# Fitting a nanobody to a DUF4258 protein

The nanobody studied here covers a mixed surface on a DUF4258 domain-containing protein from a Chloroflexota bacterium. The patch combines one side of a helix, strands bearing tyrosines and valines, and loops rich in charged residues.

Target sequence: MLDNVDDRPVIWDRANRKHIEKDHPERGITVAEVEDAMTDSTREEVPDRKREGYWLVRGRTAAGRRLLVAWVEYRNGRYPVHAHVIGRRGK

Starting nanobody: QVQLVESGGGLVQAGGSLRLSCAASGSISSFAVLGWYRQAPGKQRELVAAIIGGSSIDYADSVKGRFTLSRDNAKNTVYLQMNSLKPEDTAVYYCNVFGNRDYWGQGTQVTVSS

On the target, the helix supplies A15, N16 and H19, the strands V72 to Y74 and Y79 to V81, and the loops D13, K50 to Y54, and R75. Numbering is sequential along each chain and follows no antibody scheme.

Every structure and outcome here is computed, and nothing has been measured. Each mutant is built on the incumbent, the best design so far, and compared with it. Mutations are always in the binder.

## 1. D102→S

D102 lies in CDR3, the nanobody's third binding loop. Its contacts are unknown, because the starting design cannot be placed reliably on the target.

The mutant scores far above the start and becomes the incumbent. S102 makes no lasting contact with the target, so contacts do not explain the gain. One possibility is that removing a negative charge helps CDR3 settle near the target's acidic E52 and E73.

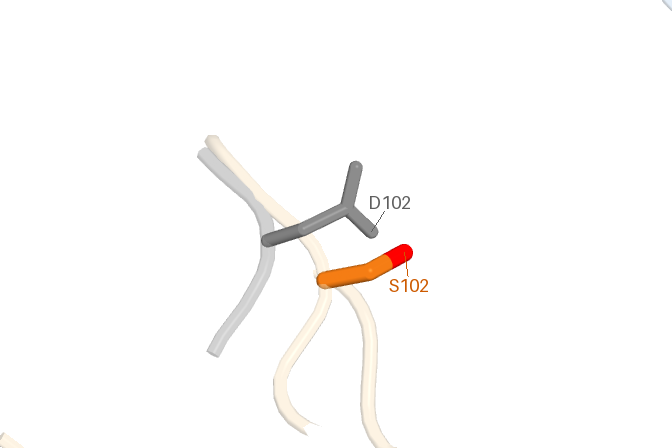
D102→S, with the old side chain gray and the new one orange; target residues, otherwise blue, are too distant to appear. Dashes in these pictures mark polar contacts in a single prediction; only those that persist from model to model count as bonds in the text.

## 2. G53→A/S56→A

Both mutations fall in CDR2. Binder G53 hydrogen-bonds through its backbone to target Y54, while S56 rests against target A15 and Y79.

Predicted binding is far weaker, and no dependable complex emerges. Glycine fits tight spaces and adopts backbone angles that other residues resist, so even an added methyl group could be disruptive. This pair does not show which mutation is responsible.

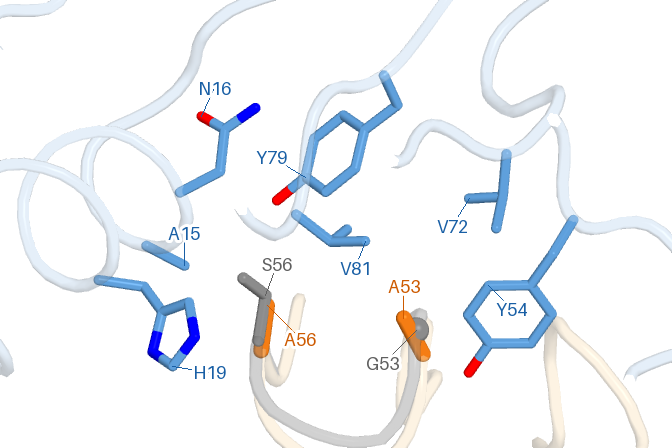
G53→A/S56→A beside target A15, N16, H19, Y54 and Y79.

## 3. S30→G/Y103→L

S30 in CDR1 shares a backbone-to-backbone hydrogen bond with target E52, which Y103 in CDR3 only grazes.

This mutant ranks far worse and has no well-defined position on the target. Glycine can form the same backbone bond, but it may loosen the loop, and Y103 may help support CDR3. Either change could account for the loss.

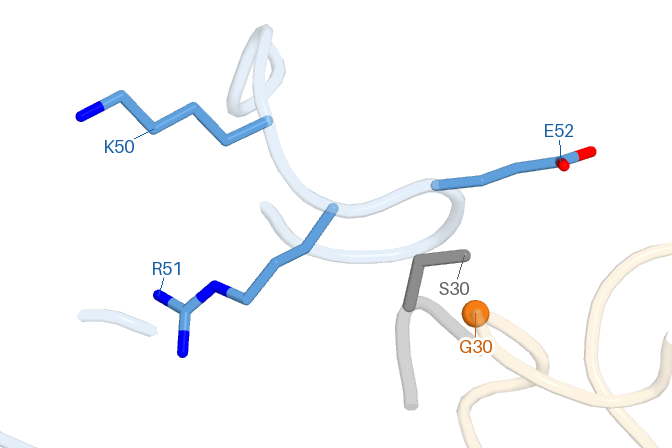
S30→G with target K50, R51 and E52.

## 4. G53→F

An aromatic ring is added at binder G53, whose backbone bonds to target Y54.

The mutation is predicted to impair binding severely, leaving the arrangement of the chains uncertain. As the only change, it shows that this position is sensitive. The ring probably lacks room, or the turn in CDR2 needs glycine's freedom.

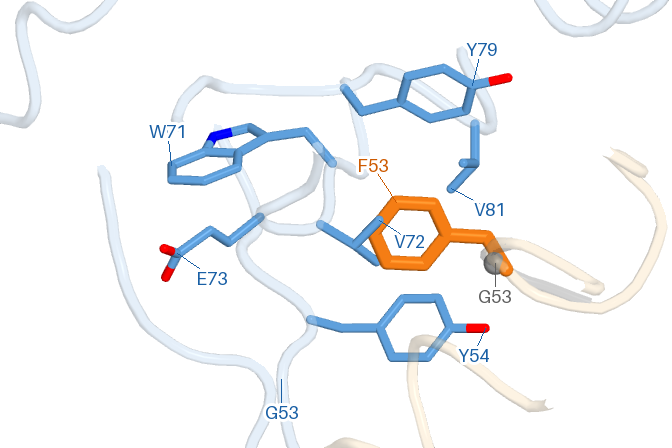
G53→F overlaid on the incumbent's pose, among target Y54, W71, V72 and Y79.

## 5. V33→L/I52→F

V33 in CDR1 lies against target Y74, and I52 in CDR2 meets both Y74 and Y79. Each replacement is hydrophobic and larger.

The pair underperforms badly in silico, with no trustworthy binding mode. The original branched side chains may already fill the space against the tyrosines, so that extra bulk at either position pushes the surfaces apart.

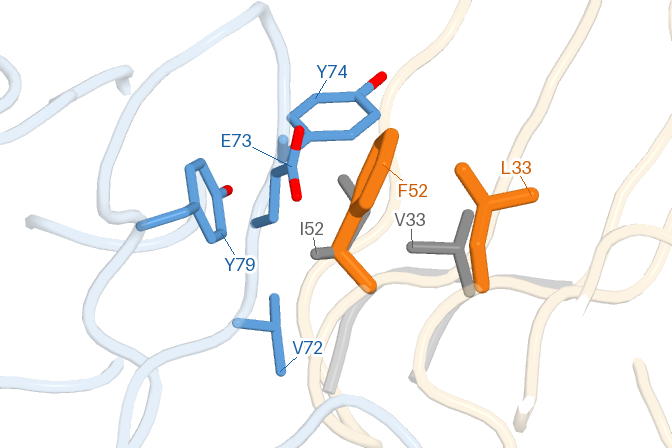
V33→L/I52→F superimposed on the incumbent's pose, with target V72, E73, Y74 and Y79.

## 6. A32→V

A32 in CDR1 pairs its backbone with that of target E52 and nestles against target G53, Y54 and V72.

Valine scores far below alanine, and the nanobody no longer docks convincingly. Backbone hydrogen bonds require a close approach, which a branched side chain here would plausibly obstruct.

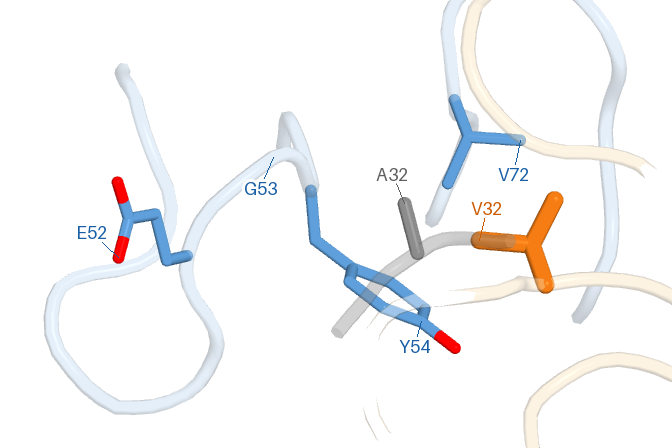
A32→V next to target E52, G53, Y54 and V72.

## 7. G53→R

Binder G53, the backbone partner of target Y54, now becomes a long, flexible, positively charged residue.

Predicted binding is much weaker, without a reliable complex to inspect. Arginine and phenylalanine differ greatly in chemistry yet fare alike, which suggests that the difficulty is having a side chain here at all.

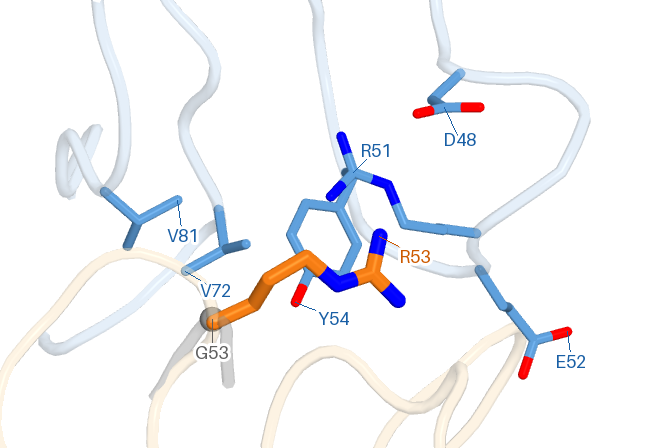
G53→R laid onto the incumbent's pose, near target D48, R51, E52 and Y54.

## 8. I52→W

Tryptophan replaces the CDR2 isoleucine that sits against target Y74 and Y79.

The mutant ranks far below the incumbent, and its placement is unresolved. Aromatic rings can stack on tyrosines, but only with suitable room and orientation. The broad, rigid indole probably finds neither.

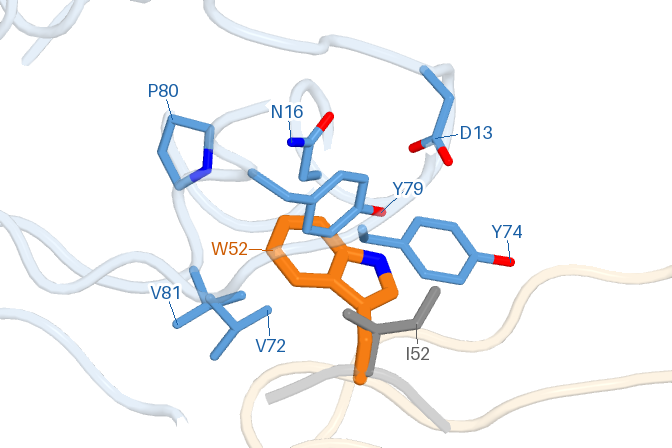
I52→W overlaid on the incumbent's pose, with target N16, V72, Y74 and Y79.

## 9. G53→L/S55→D

In CDR2, G53 bonds through its backbone to target Y54, and S55 leans on H19 of the target helix.

Together the mutations are predicted to impair binding greatly, and no clear docking survives. Aspartate could in principle pair with histidine, but no benefit shows here. The earlier glycine replacements make leucine the likelier cause.

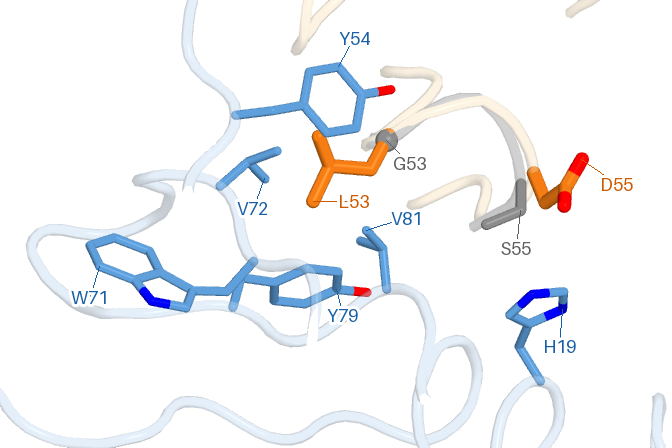
G53→L/S55→D placed on the incumbent's pose, beside target H19, Y54, V72 and Y79.

## 10. S56→I

The small, polar S56 of CDR2 touches target A15 and Y79. Isoleucine brings a larger, nonpolar side chain.

Predicted binding is far stronger, and the new incumbent carries D102→S/S56→I. I56 keeps both contacts and also reaches target N16, H19 and V81. Elsewhere, binder S30 now meets target R51, while S55 eases away from H19. Isoleucine appears to fill a hollow between helix and strand, burying surface that serine cannot reach.

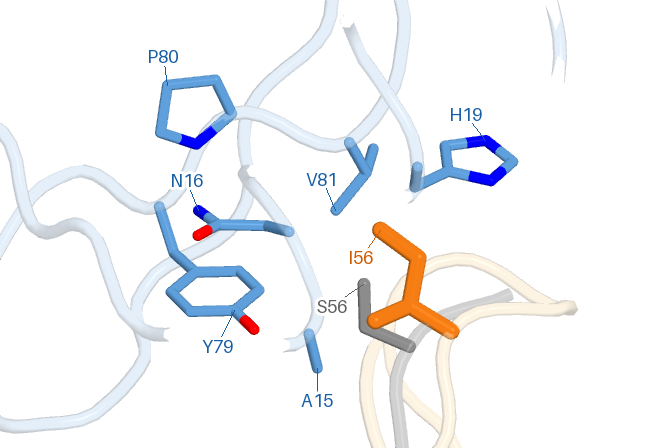
S56→I among target A15, N16, H19, Y79 and V81.

## 11. V33→A/I56→S

Both side chains shrink: V33, which contacts target Y74, and I56, which spans the target's helix and the strand bearing Y79 and V81.

The mutant scores far below the incumbent and cannot be positioned with any certainty. Reverting I56 presumably gives up its gain. However, mutant 1 docks with serine there and differs only at position 33, so alanine seems to do additional harm, perhaps by leaving a gap against Y74.

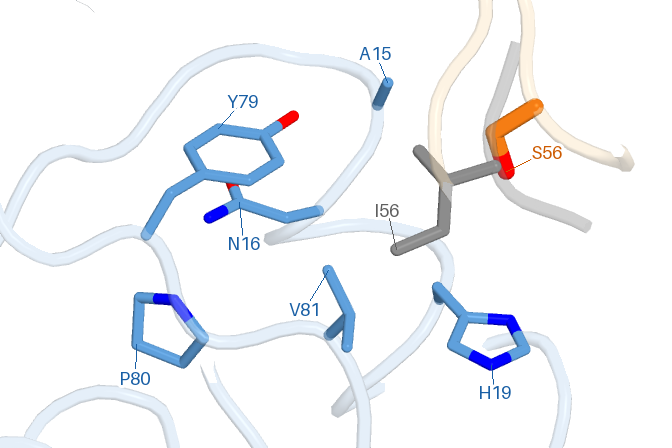
I56→S with target A15, N16, H19, Y79 and V81.

## 12. R101→N

R101 in CDR3 makes only glancing contact with target E52. Asparagine shortens the side chain and removes its charge.

The ranking is essentially unchanged, so the incumbent keeps R101. N101 brushes E52 just as lightly. Despite their opposite charges, the arginine and glutamate apparently form no important pair.

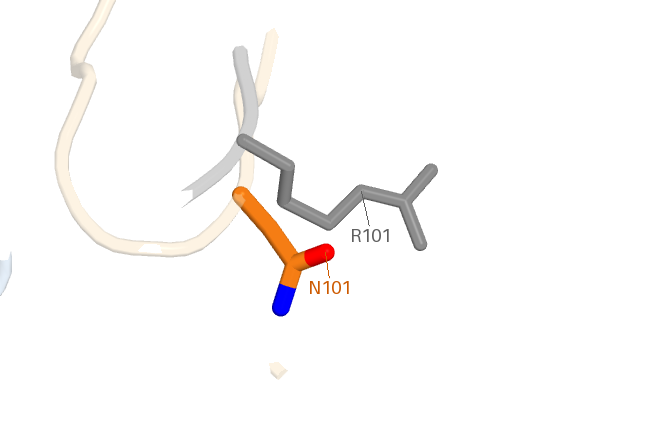
R101→N, with no target residue near enough to draw.

## 13. S55→D/I56→S

S55 now only skims target H19, while its neighbour I56 lies against target A15, N16, H19, Y79 and V81.

This combination ranks far worse, though it still gives an interpretable complex. D55 rests on H19, but S56 reaches only A15 and Y79. Binder S30 loses target R51, and binder G54 loses a backbone hydrogen bond to target Y54. The missing isoleucine probably explains much of the drop. Because mutant 9 differs only by G53→L, its uncertain docking points to that leucine.

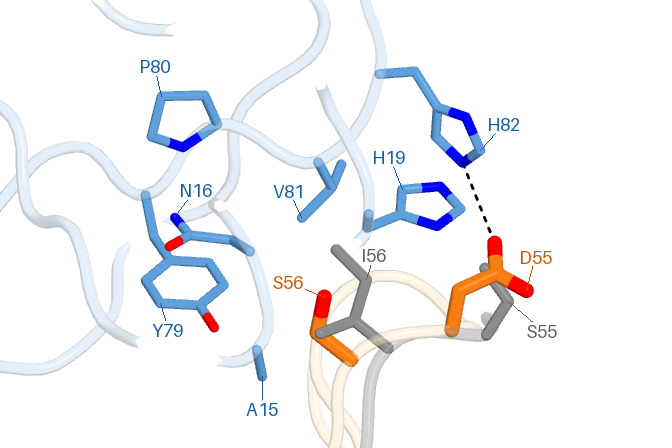
S55→D/I56→S alongside target A15, N16, H19, Y79 and V81.

## 14. S30→I/F98→K

S30 in CDR1 touches target R51 and bonds backbone to backbone with E52. F98 in CDR3 lies against target E73.

The mutant outperforms the incumbent in silico, and both mutations are carried forward. I30 retains the backbone bond and packs against E52 instead of R51. K98 sits at the fringe of target E52 and E73, and binder N100 gains a hydrogen bond to the backbone of target G53. Lysine may suit these acidic surroundings better than phenylalanine, although this pair alone cannot assign the credit.

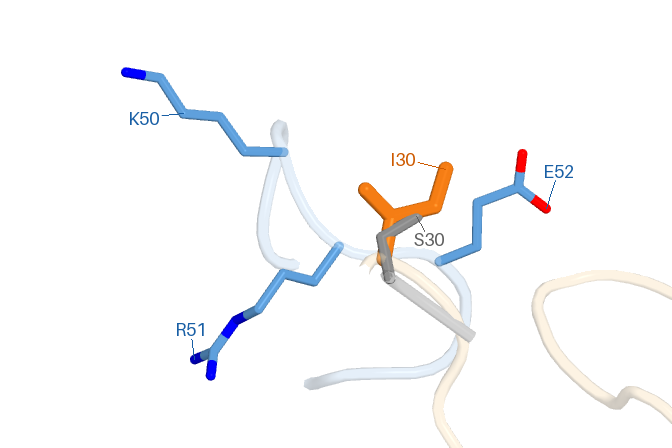
S30→I beside target K50, R51 and E52.

## 15. I30→S

I30, which packs against target E52 and bonds to its backbone, returns to serine while K98 stays.

Predicted binding is about the same, and the incumbent retains I30. Serine preserves the backbone bond and recovers the contact with target R51. The reversion indicates that F98→K supplies most of the preceding gain, and that position 30 accepts either side chain.

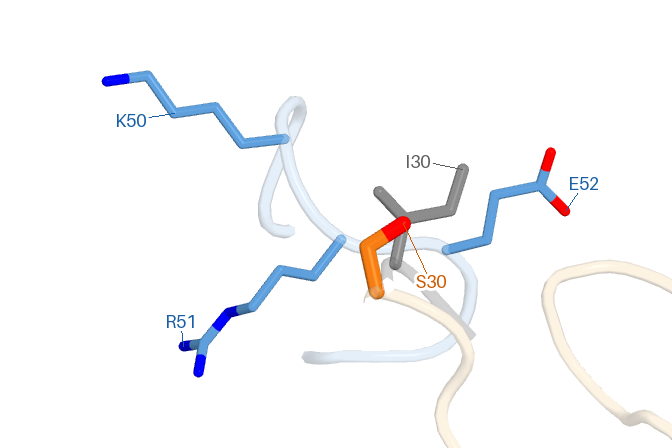
I30→S near target K50, R51 and E52.

## 16. D58→M/N100→H

D58 in CDR2 forms a salt bridge with target R75 and a hydrogen bond to Y74, while lying near the like-charged target D13. N100 in CDR3 packs against target E52, bonds to it through its own backbone, and also hydrogen-bonds to the backbone of target G53.

The mutant underperforms by a wide margin, with no credible binding geometry. Methionine would relieve any repulsion from D13 but sacrifice aspartate's polar bonds, and histidine may not fit where asparagine does. Their separate costs are unknown.

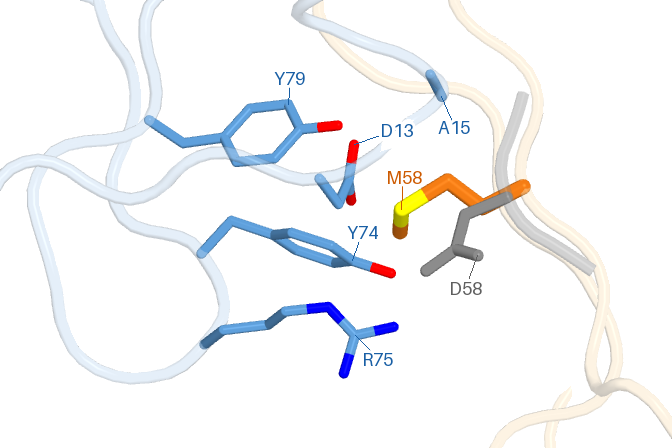
D58→M overlaid on the incumbent's pose, with target D13, Y74 and R75.

## 17. G53→L

Leucine is now the sole mutation, replacing the binder glycine whose backbone bonds to target Y54.

It ranks far worse and leaves the complex ill-defined, even with I56 and K98 present. Aliphatic, aromatic and charged replacements all behave this way, consistent with a need for glycine's size or backbone shape.

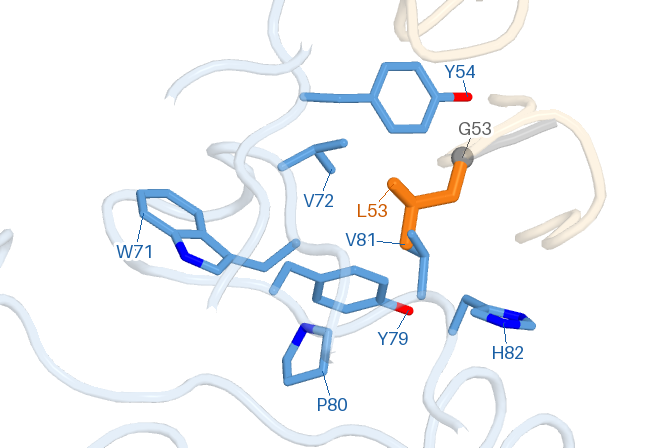
G53→L superimposed on the incumbent's pose, among target Y54, W71, V72 and V81.

## 18. I52→F

I52, in contact with target Y74 and Y79, becomes phenylalanine while binder V33 is left intact.

Predicted binding is far weaker, and no reliable placement is found. This mutation could therefore suffice to explain mutant 5, leaving the effect of V33→L open. As with tryptophan, a flat ring seems a poor substitute for the compact, branched isoleucine.

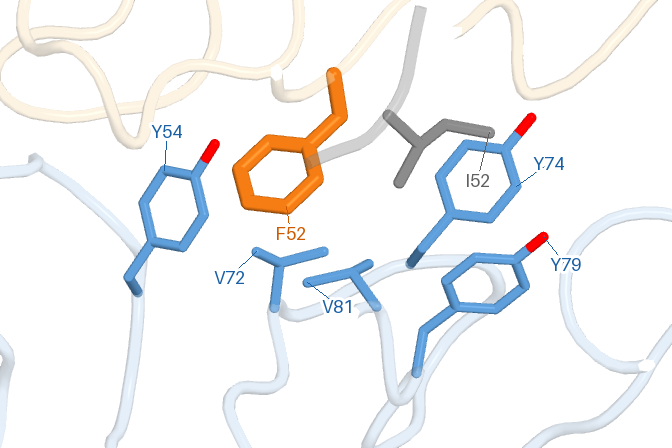
I52→F laid onto the incumbent's pose, beside target V72, Y74, Y79 and V81.

## The resulting nanobody

The best design overall is mutant 14, carrying S30→I/S56→I/F98→K/D102→S. It ranks far above the start, and its interface is predicted with confidence.

Final sequence: QVQLVESGGGLVQAGGSLRLSCAASGSISIFAVLGWYRQAPGKQRELVAAIIGGSIIDYADSVKGRFTLSRDNAKNTVYLQMNSLKPEDTAVYYCNVKGNRSYWGQGTQVTVSS

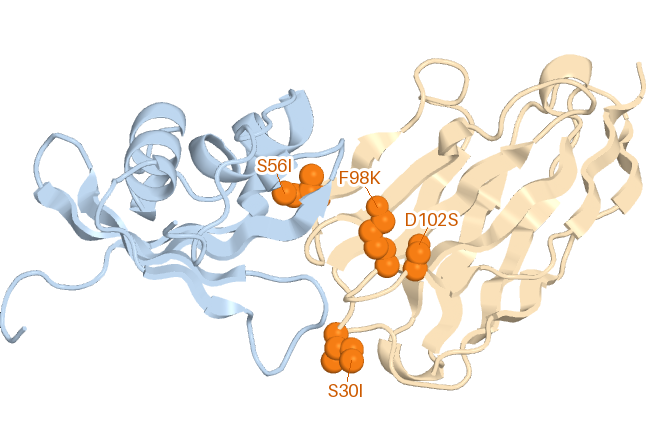
The whole final complex, with the target pale blue, the binder pale orange and the side chains that differ from the start as orange spheres.

## What this target wants from a binder

The predictions favor a close backbone fit along the target loop from E52 to Y54. Binder residues 30, 32, 53, 54 and 100 all hydrogen-bond there. Keep alanine at 32 and glycine at 53, where every larger residue tried scores far lower.

Against the target's strands and helix, they favor branched aliphatic side chains of matching size: binder V33 on Y74, I52 on Y74 and Y79, and I56 between the helix and V81. Growth from serine to isoleucine pays at 56, whereas aromatic rings at 52 are disfavored, as is, apparently, alanine at 33.

In CDR3, the preferred residues are lysine at 98, near the target's glutamates, and serine over aspartate at 102, although no direct contact explains the latter. Position 30 takes serine or isoleucine, and 101 takes arginine or asparagine. Binder D58 and N100 are best retained for their modelled polar bonds, with the caveat that they are tested only together. Likewise, avoid combining glycine at 30 with leucine at 103.